# Tuning a minibinder against a DUF2513 domain-containing protein

The target is a DUF2513 domain-containing protein from Selenomonadaceae.

Target sequence: MIEMKRDFDLIRNILLTIEEAPSGLYLQPDDFLPVCDDLDKIVFHLELLDDAGFIKSIDASTALCDSVVVKRMTFAGCDYLDAVRDKAIWERIREKLAPFSGQVSLEIVKELGISLVKQQLMS

Starting binder: GLHLVIISKKKGFMFLFLMPADEARDPERVVRRAEPLIAKHFRPTEPEEFAVLAVDEDGEKVLEILVEFDPKTGKAVVLDYRRFN

Backbone model:
């Protein structure tokens, strides 16, 4: 069974996928297969992102299975993505988080990203 | 209108469509509308269960219908339904 804790690489890739989608289109779990081959893991992270207020979604869970439809990213989700989108910044974030894998909050990841972006802009 | 979602046991693909709100609250009208969509978009080759879920503008569930679709007839039999009030 694949780990059901927060996967920050997947979170970043999910948000990037939503941003790249045409305006007005809703996304379903299959739309995220390019970034993750585990539909249960995809649905878990979409639900996590909705709980965090980063996306708006429709709970599509039924007697047959649990699922979700993505409507859009919120501007809180956009702010998070802006902090972590740059590849070089993200690699630095990953390096700093390596000792704490799975042990930090999304807010800490965001604040680290903001700090590194500010450092780059100030230089 | 209300959004409706056709969902199988496989969670990765769903089919979204719209119905007028008054029709979306009637299980028989929902099933009748869903039958051709199941045939076209899921293309089952043997009898298969589907759920049809209606949600309101706020994303709150309104009606869930569990059906068994028979590809030989193109018809679905309601196995159960639940209203969310």
């Amino acid at each position: 069974m694949i780990e059901m804790k927060r996967d920050f690489d997947l979170i970043r890739n999910i948000l990037l996928t939503i941003e790249e989608a045409p305006s007005g289109l809703y996304l379903q779990p299959d739309d995220f297969l390019p970034v993750c081959d585990d539909l249960d893991k995809i649905v878990f992270h979409l639900e996590l992102l909705d709980d965090a207020g980063f996306i708006k979604s429709i709970d599509a869970s039924t007697a047959l299975c649990d699922s979700v439809v993505v409507k859009r990213m919120t501007f809180a989700g956009c702010d998070y993505l802006d902090a972590v989108r740059d590849k070089a910044i993200w690699e630095r974030i990953r390096e700093k988080l390596a000792p704490f894998s799975g042990q930090v909050s999304l807010e800490i990841v965001k604040e680290l990203g903001i700090s590194l972006v500010k450092q780059q802009l100030m230089s | 209108g209300l959004h409706l979602v056709i969902i199988s046991k496989k969670k990765g693909f769903m089919f979204l469509f719209l119905m007028p709100a008054d029709e979306a609250r009637d299980p028989e009208r929902v099933v009748r509308r869903a039958e051709p969509l199941i045939a076209k978009h899921f293309r089952p080759t043997e009898p298969e269960e589907f759920a049809v879920l209606a949600v309101d503008e706020d994303g709150e569930k309104v009606l869930e219908i569990l059906v068994e679709f028979d590809p030989k007839t193109g018809k679905a039999v309601v196995l159960d339904y639940r209203r969310f009030n």

All structures and binding effects here are computed, not measured, and may be mistaken.

## p.Lys11Tyr and p.Leu53Tyr

The binder's Lys11, in a loop, touches target Leu39 and Cys65, forms a salt bridge with Asp40 and hydrogen-bonds to Ser67. Binder Leu53, in strand 3, rests against target Ala60 and Thr62.

With tyrosine at both positions, the variant ranks far worse than the start and has no reliable binding pose. Lost charge at 11 or crowding at 53 could be responsible.

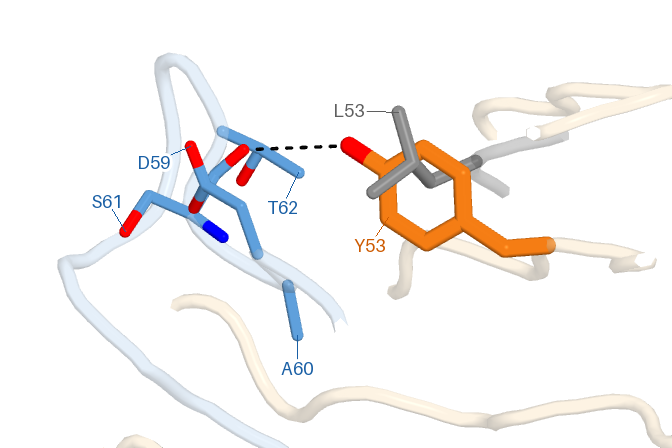
Binder p.Leu53Tyr beside target Asp59 to Thr62, with the old side chain in gray, the new one in orange and target residues in blue. These views use one predicted model apiece and draw its polar contacts as dashes; a bond that most other predictions lack is treated as absent in the text.

## p.Leu16Met and p.Leu66Lys

Both binder leucines make greasy contacts: Leu16 in strand 2 with target Tyr26 and Val69, and Leu66 in strand 4 with target Leu64.

This pair also ranks far worse, leaving the binder's placement uncertain. A charged lysine seems a poor partner for the target's leucine, though the methionine may share the blame.

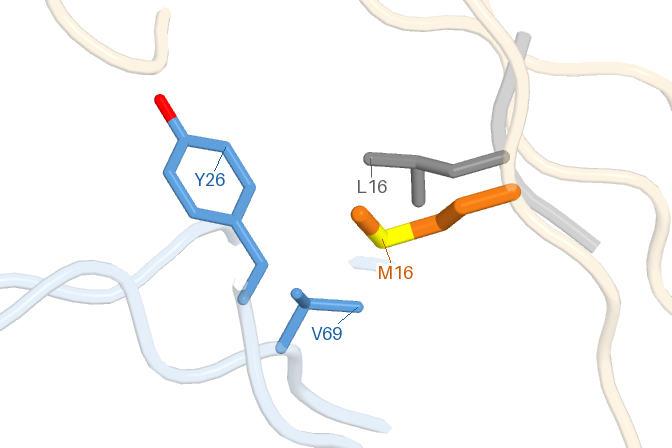
Binder p.Leu16Met with target Tyr26 and Val69.

## p.His3Tyr

In the binder's first strand, His3 lies against target Tyr26.

Tyrosine here ranks far better, and the variant becomes the incumbent. Curiously, Tyr3 makes no lasting contact with the target. Binder Leu4 takes over at Tyr26, while binder Ile7, Lys9 and Lys11 loosen from target Ala60, Leu64 and Cys65, respectively. The strand may sit differently, but the contacts do not explain so large a gain.

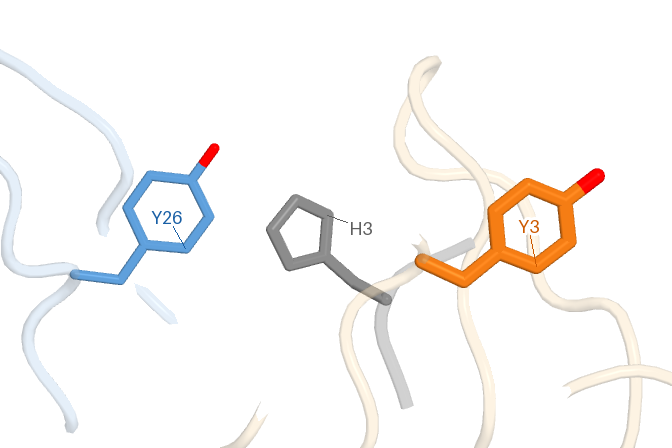
Binder p.His3Tyr near target Tyr26.

## p.Lys61Tyr

From a binder loop, Lys61 leans on target Asp59, forms a salt bridge with it and hydrogen-bonds to the backbone of target Ser61.

The substitution ranks far worse than the incumbent, and no dependable pose emerges. A neutral aromatic ring cannot pair with aspartate as lysine's positive tip does, which is the likely cost.

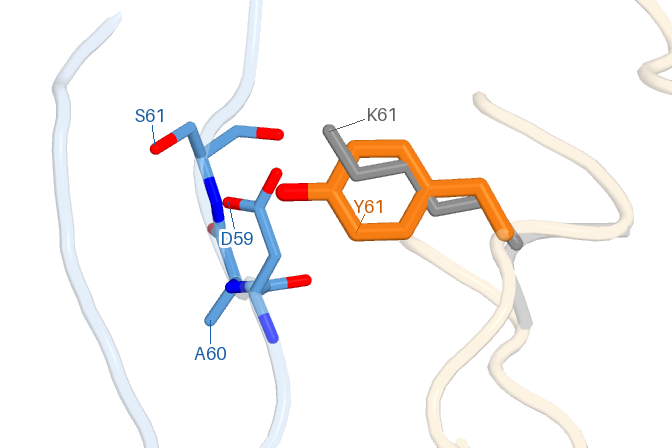
Binder p.Lys61Tyr, overlaid on the incumbent's pose, with target Asp59, Ala60 and Ser61.

## p.Leu53Lys

Binder Leu53, the hydrophobic partner of target Ala60 and Thr62, changes alone this time.

The result ranks worse. Lys53 keeps Thr62 and hydrogen-bonds to the backbone of target Asp59 and Ser61. Binder Ile6 and Met14 reach Ala60, and binder Ser8 bonds to Thr62, but binder Lys61 loses its hold on Asp59 and Ser61. The new lysine appears to displace the existing one, a poor trade despite the added hydrogen bonds.

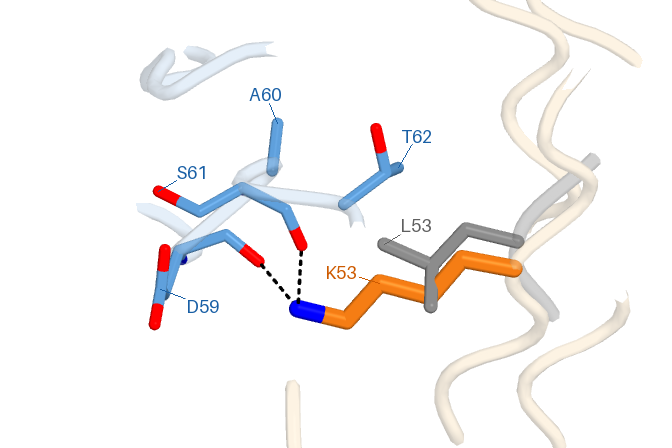
Binder p.Leu53Lys alongside target Asp59 to Thr62.

## p.Glu64Leu

The binder's Glu64, in strand 4, sits against target Thr62 and hydrogen-bonds to the backbone of Ala63.

Leucine ranks far worse, and the complex cannot be modelled with confidence. It offers no side-chain acceptor for a hydrogen bond, so the target's loop probably loses a polar anchor.

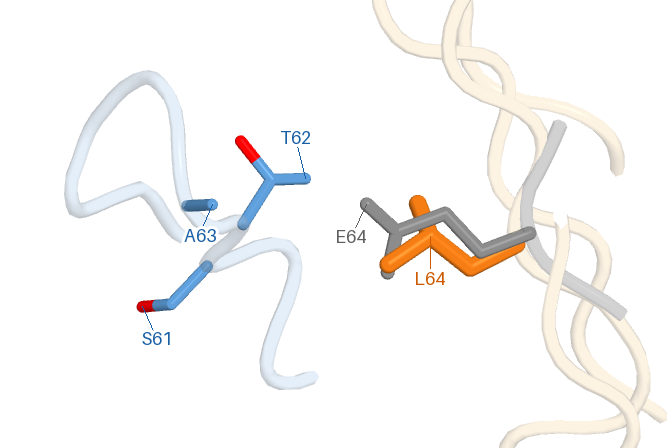
Binder p.Glu64Leu next to target Ser61, Thr62 and Ala63.

## p.Pro36Ile and p.Glu64Thr

Binder Pro36, in helix 2, has no regular partner on the target. Its substitution comes with a short polar residue in place of binder Glu64, the contact for target Thr62 and Ala63.

Again the ranking is far worse and the pose unresolved. Threonine may be too short to reach the backbone that glutamate binds, although an effect of Ile36 on the fold cannot be excluded.

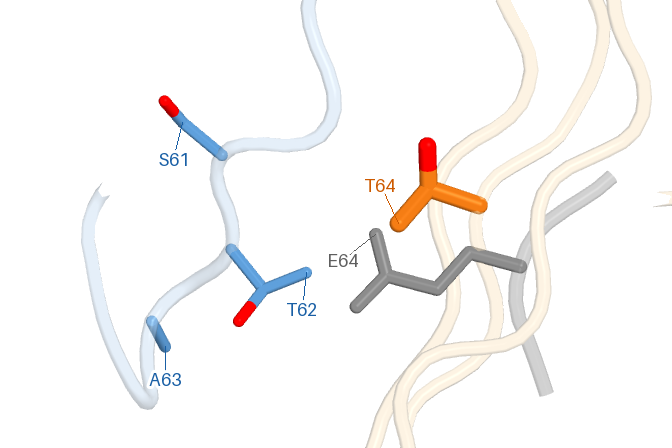
Binder p.Glu64Thr with target Ser61, Thr62 and Ala63.

## p.Leu53Ile and p.Val55Ser

These residues share a face of binder strand 3, where Leu53 meets target Ala60 and Thr62 and Val55 meets Ile58.

Together the substitutions rank far worse, with no trustworthy placement. Serine removes hydrophobic surface opposite Ile58, and isoleucine branches closer to the backbone than leucine. Either could spoil the fit.

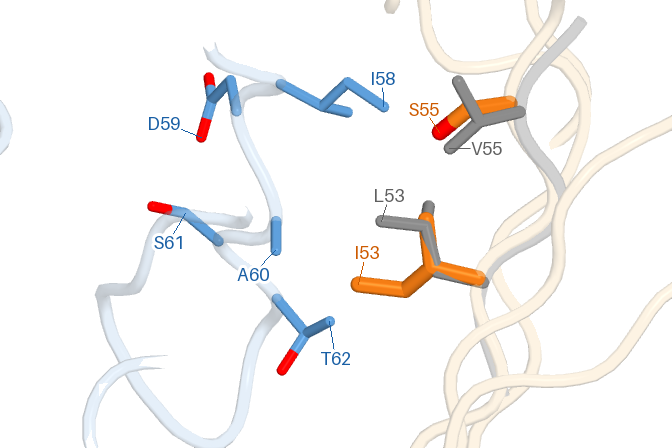
Binder p.Leu53Ile and p.Val55Ser, overlaid on the incumbent's pose, with target Ile58 to Thr62.

## p.Lys61Ala

This substitution trims binder Lys61, which engages target Asp59 and Ser61, to a methyl group.

It ranks far worse. Ala61 no longer holds on to the target. Since a small residue fares as poorly as tyrosine, the missing charge and hydrogen bond are a likelier explanation than crowding.

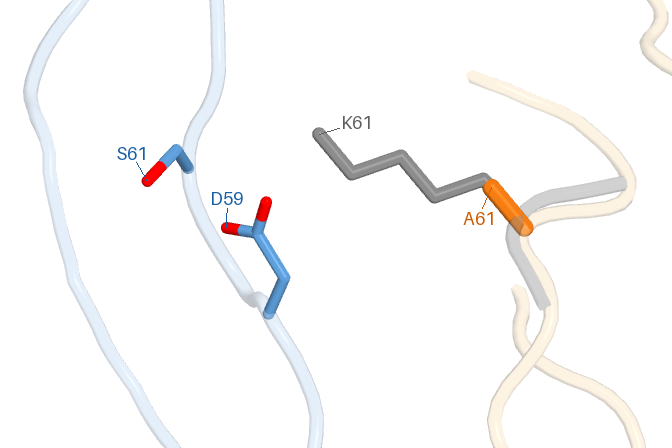
Binder p.Lys61Ala opposite target Asp59 and Ser61.

## p.Lys10Arg

Lys10, in a binder loop, only grazes target Leu64 and Cys65.

Arginine leaves the ranking essentially unchanged, so the incumbent stays. Arg10 settles against Leu64 and binder Met14 picks up target Ala60. The swap preserves charge, and these extra contacts seem to add little.

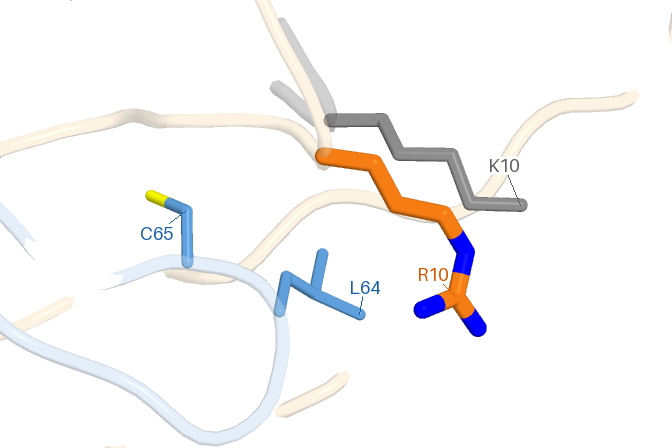
Binder p.Lys10Arg near target Leu64 and Cys65.

## p.Lys61Ile

Here a branched hydrophobic residue replaces binder Lys61 opposite target Asp59 and Ser61.

The variant ranks far worse and finds no convincing pose. Aromatic, small and aliphatic replacements have all fallen short, suggesting that lysine's charged tip matters more than its greasy stem.

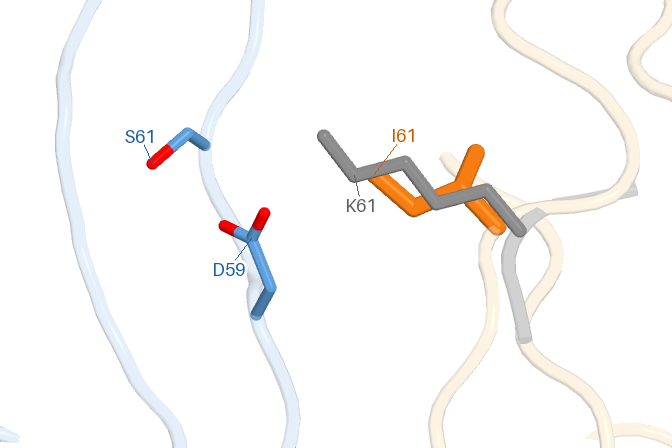
Binder p.Lys61Ile, overlaid on the incumbent's pose, with target Asp59 and Ser61.

## p.Lys9Asn and p.Pro20Glu

Binder Lys9, in strand 1, now just brushes target Leu64 and Cys65. Binder Pro20, in strand 2, makes no persistent target contact.

The pair ranks better and joins Tyr3 in the new incumbent. Asn9 remains marginal and Glu20 stays off the interface, but binder Lys10 and Glu49 gain contact with target Leu64, and binder Leu16 with Gln28. The benefit looks indirect, perhaps a better-seated sheet, and cannot be assigned to either substitution.

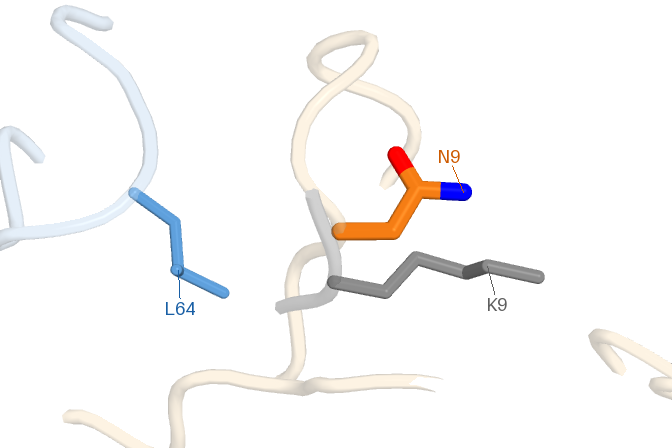
Binder p.Lys9Asn near target Leu64.

## p.Lys11Val

In the incumbent, binder Lys11 has only glancing contact with target Leu39 and Cys65.

Valine ranks about the same and is not kept. It is just as peripheral, while binder Phe13 gains target Leu33. At this stage the position does not appear to need a positive charge.

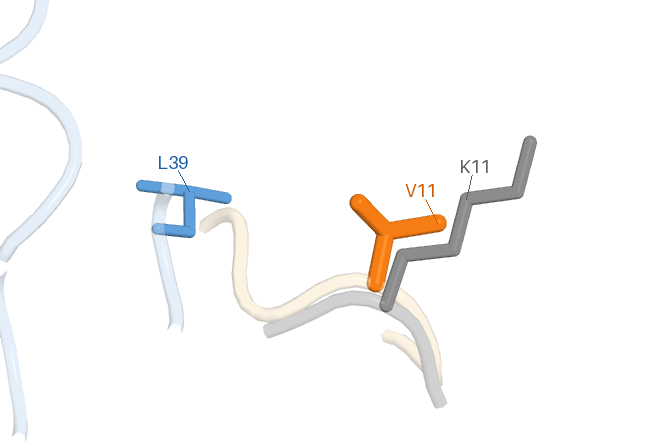
Binder p.Lys11Val near target Leu39.

## p.Met14Glu and p.Phe15Leu

In binder strand 2, Met14 makes a backbone hydrogen bond to target Gln28 and nestles against Gln28, Pro29 and Val69. Its neighbor Phe15 skims Gln28.

This combination ranks worse. Glu14 keeps Gln28 and hydrogen-bonds to target Ser67, but gives up Pro29 and Val69, while Leu15 stays marginal. Binder Ile6 and Phe13 gain target Val69 and Leu33, respectively. Placing a charge in a partly hydrophobic site may be the cost, though Leu15 could contribute.

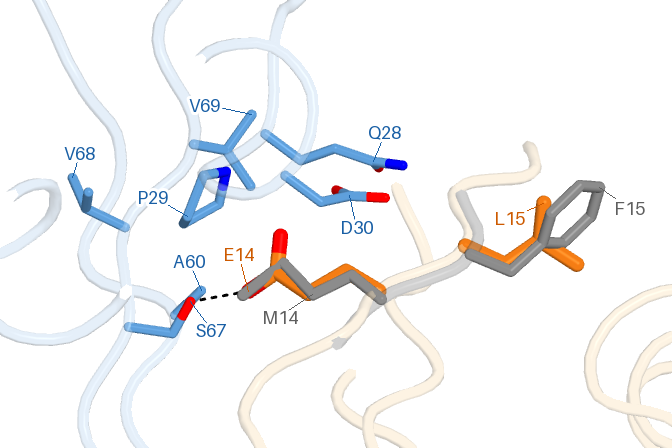
Binder p.Met14Glu and p.Phe15Leu with target residues including Gln28, Pro29, Ser67 and Val69.

## p.Met14Leu and p.Phe50Val

Binder Met14, against target Gln28, Pro29 and Val69, changes alongside binder Phe50, a strand 3 residue at the fringe of target Leu64.

The variant ranks level with the incumbent, which stays. Leu14 retains Gln28 and its backbone bond, and trades Pro29 and Val69 for Ser67. Val50 remains peripheral, while binder Ile6 and Phe13 reach target Ala60 and Leu33, respectively. Leucine sheds the same contacts as glutamate without the penalty, hinting that nonpolar character matters more than those exact partners.

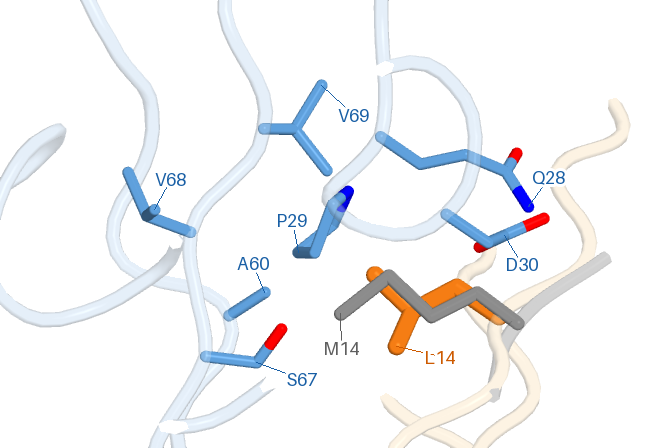
Binder p.Met14Leu with target residues including Gln28, Pro29, Ser67 and Val69.

## p.Ile6Arg and p.Leu53Met

Binder Ile6, in strand 1, lightly touches target Ala60 and Val69, while binder Leu53 covers Ala60 and Thr62.

The ranking is far worse, with no credible pose. Arginine brings bulk and charge toward a nonpolar patch, and methionine changes the shape beside it. Their effects cannot be separated.

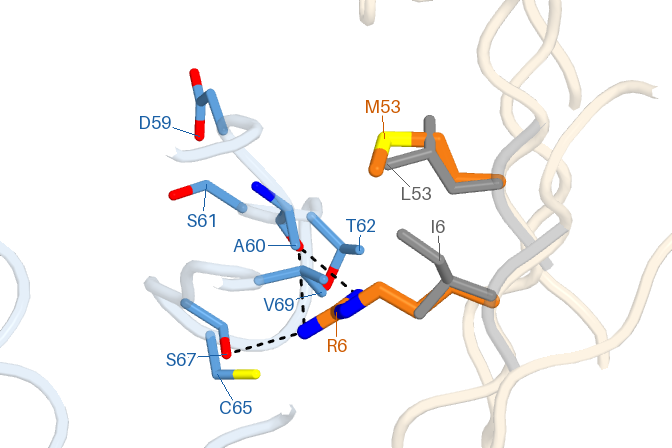
Binder p.Leu53Met and p.Ile6Arg with target residues including Ala60, Thr62 and Val69.

## What the target favors

The best design carries p.His3Tyr, p.Lys9Asn and p.Pro20Glu. It ranks far better than the start, and its interface is predicted with confidence.

Final binder: GLYLVIISNKKGFMFLFLMEADEARDPERVVRRAEPLIAKHFRPTEPEEFAVLAVDEDGEKVLEILVEFDPKTGKAVVLDYRRFN

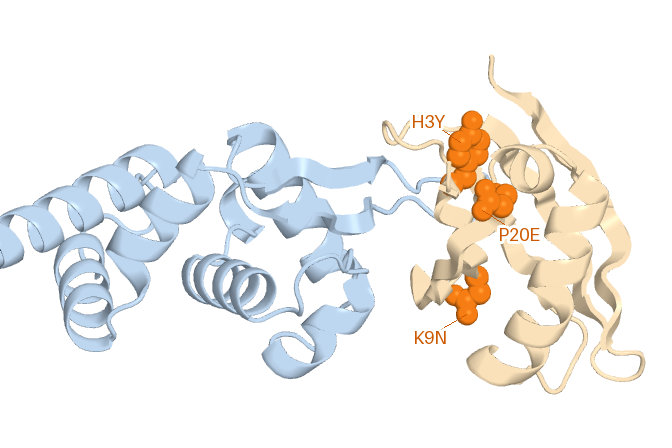
The final complex, with the target in pale blue, the binder in pale orange and the changed side chains as orange spheres.

The predictions favor a binder sheet that cradles the target's Ile58 to Leu64 stretch with polar anchors around a hydrophobic center. The clearest preference is for binder Lys61, paired with target Asp59 and the Ser61 backbone. Binder Glu64 likewise seems to need its reach and hydrogen bond to the Ala63 backbone.

For the center, the predictions favor keeping binder Val55 on target Ile58, Leu53 on Ala60 and Thr62, and Ala51 and Leu66 on Leu64, which binder Lys10 and Glu49 also flank. Every variant altering Leu53 ranks worse, though only lysine is tested alone.

A second patch uses nonpolar binder residues: Leu4 on target Tyr26, Phe13 on Asp30 and Leu39, and Met14 and Leu16 around Gln28 and Val69. Position 14 adds a backbone bond to Gln28 and appears to tolerate leucine.

The models argue against removing either polar anchor and, less firmly, against introducing charge at binder positions 6, 14, 53 or 66. Positions 10 and 11 allow some variation, and the predicted gains come from residues with little direct target contact: Tyr3, and Asn9 together with Glu20.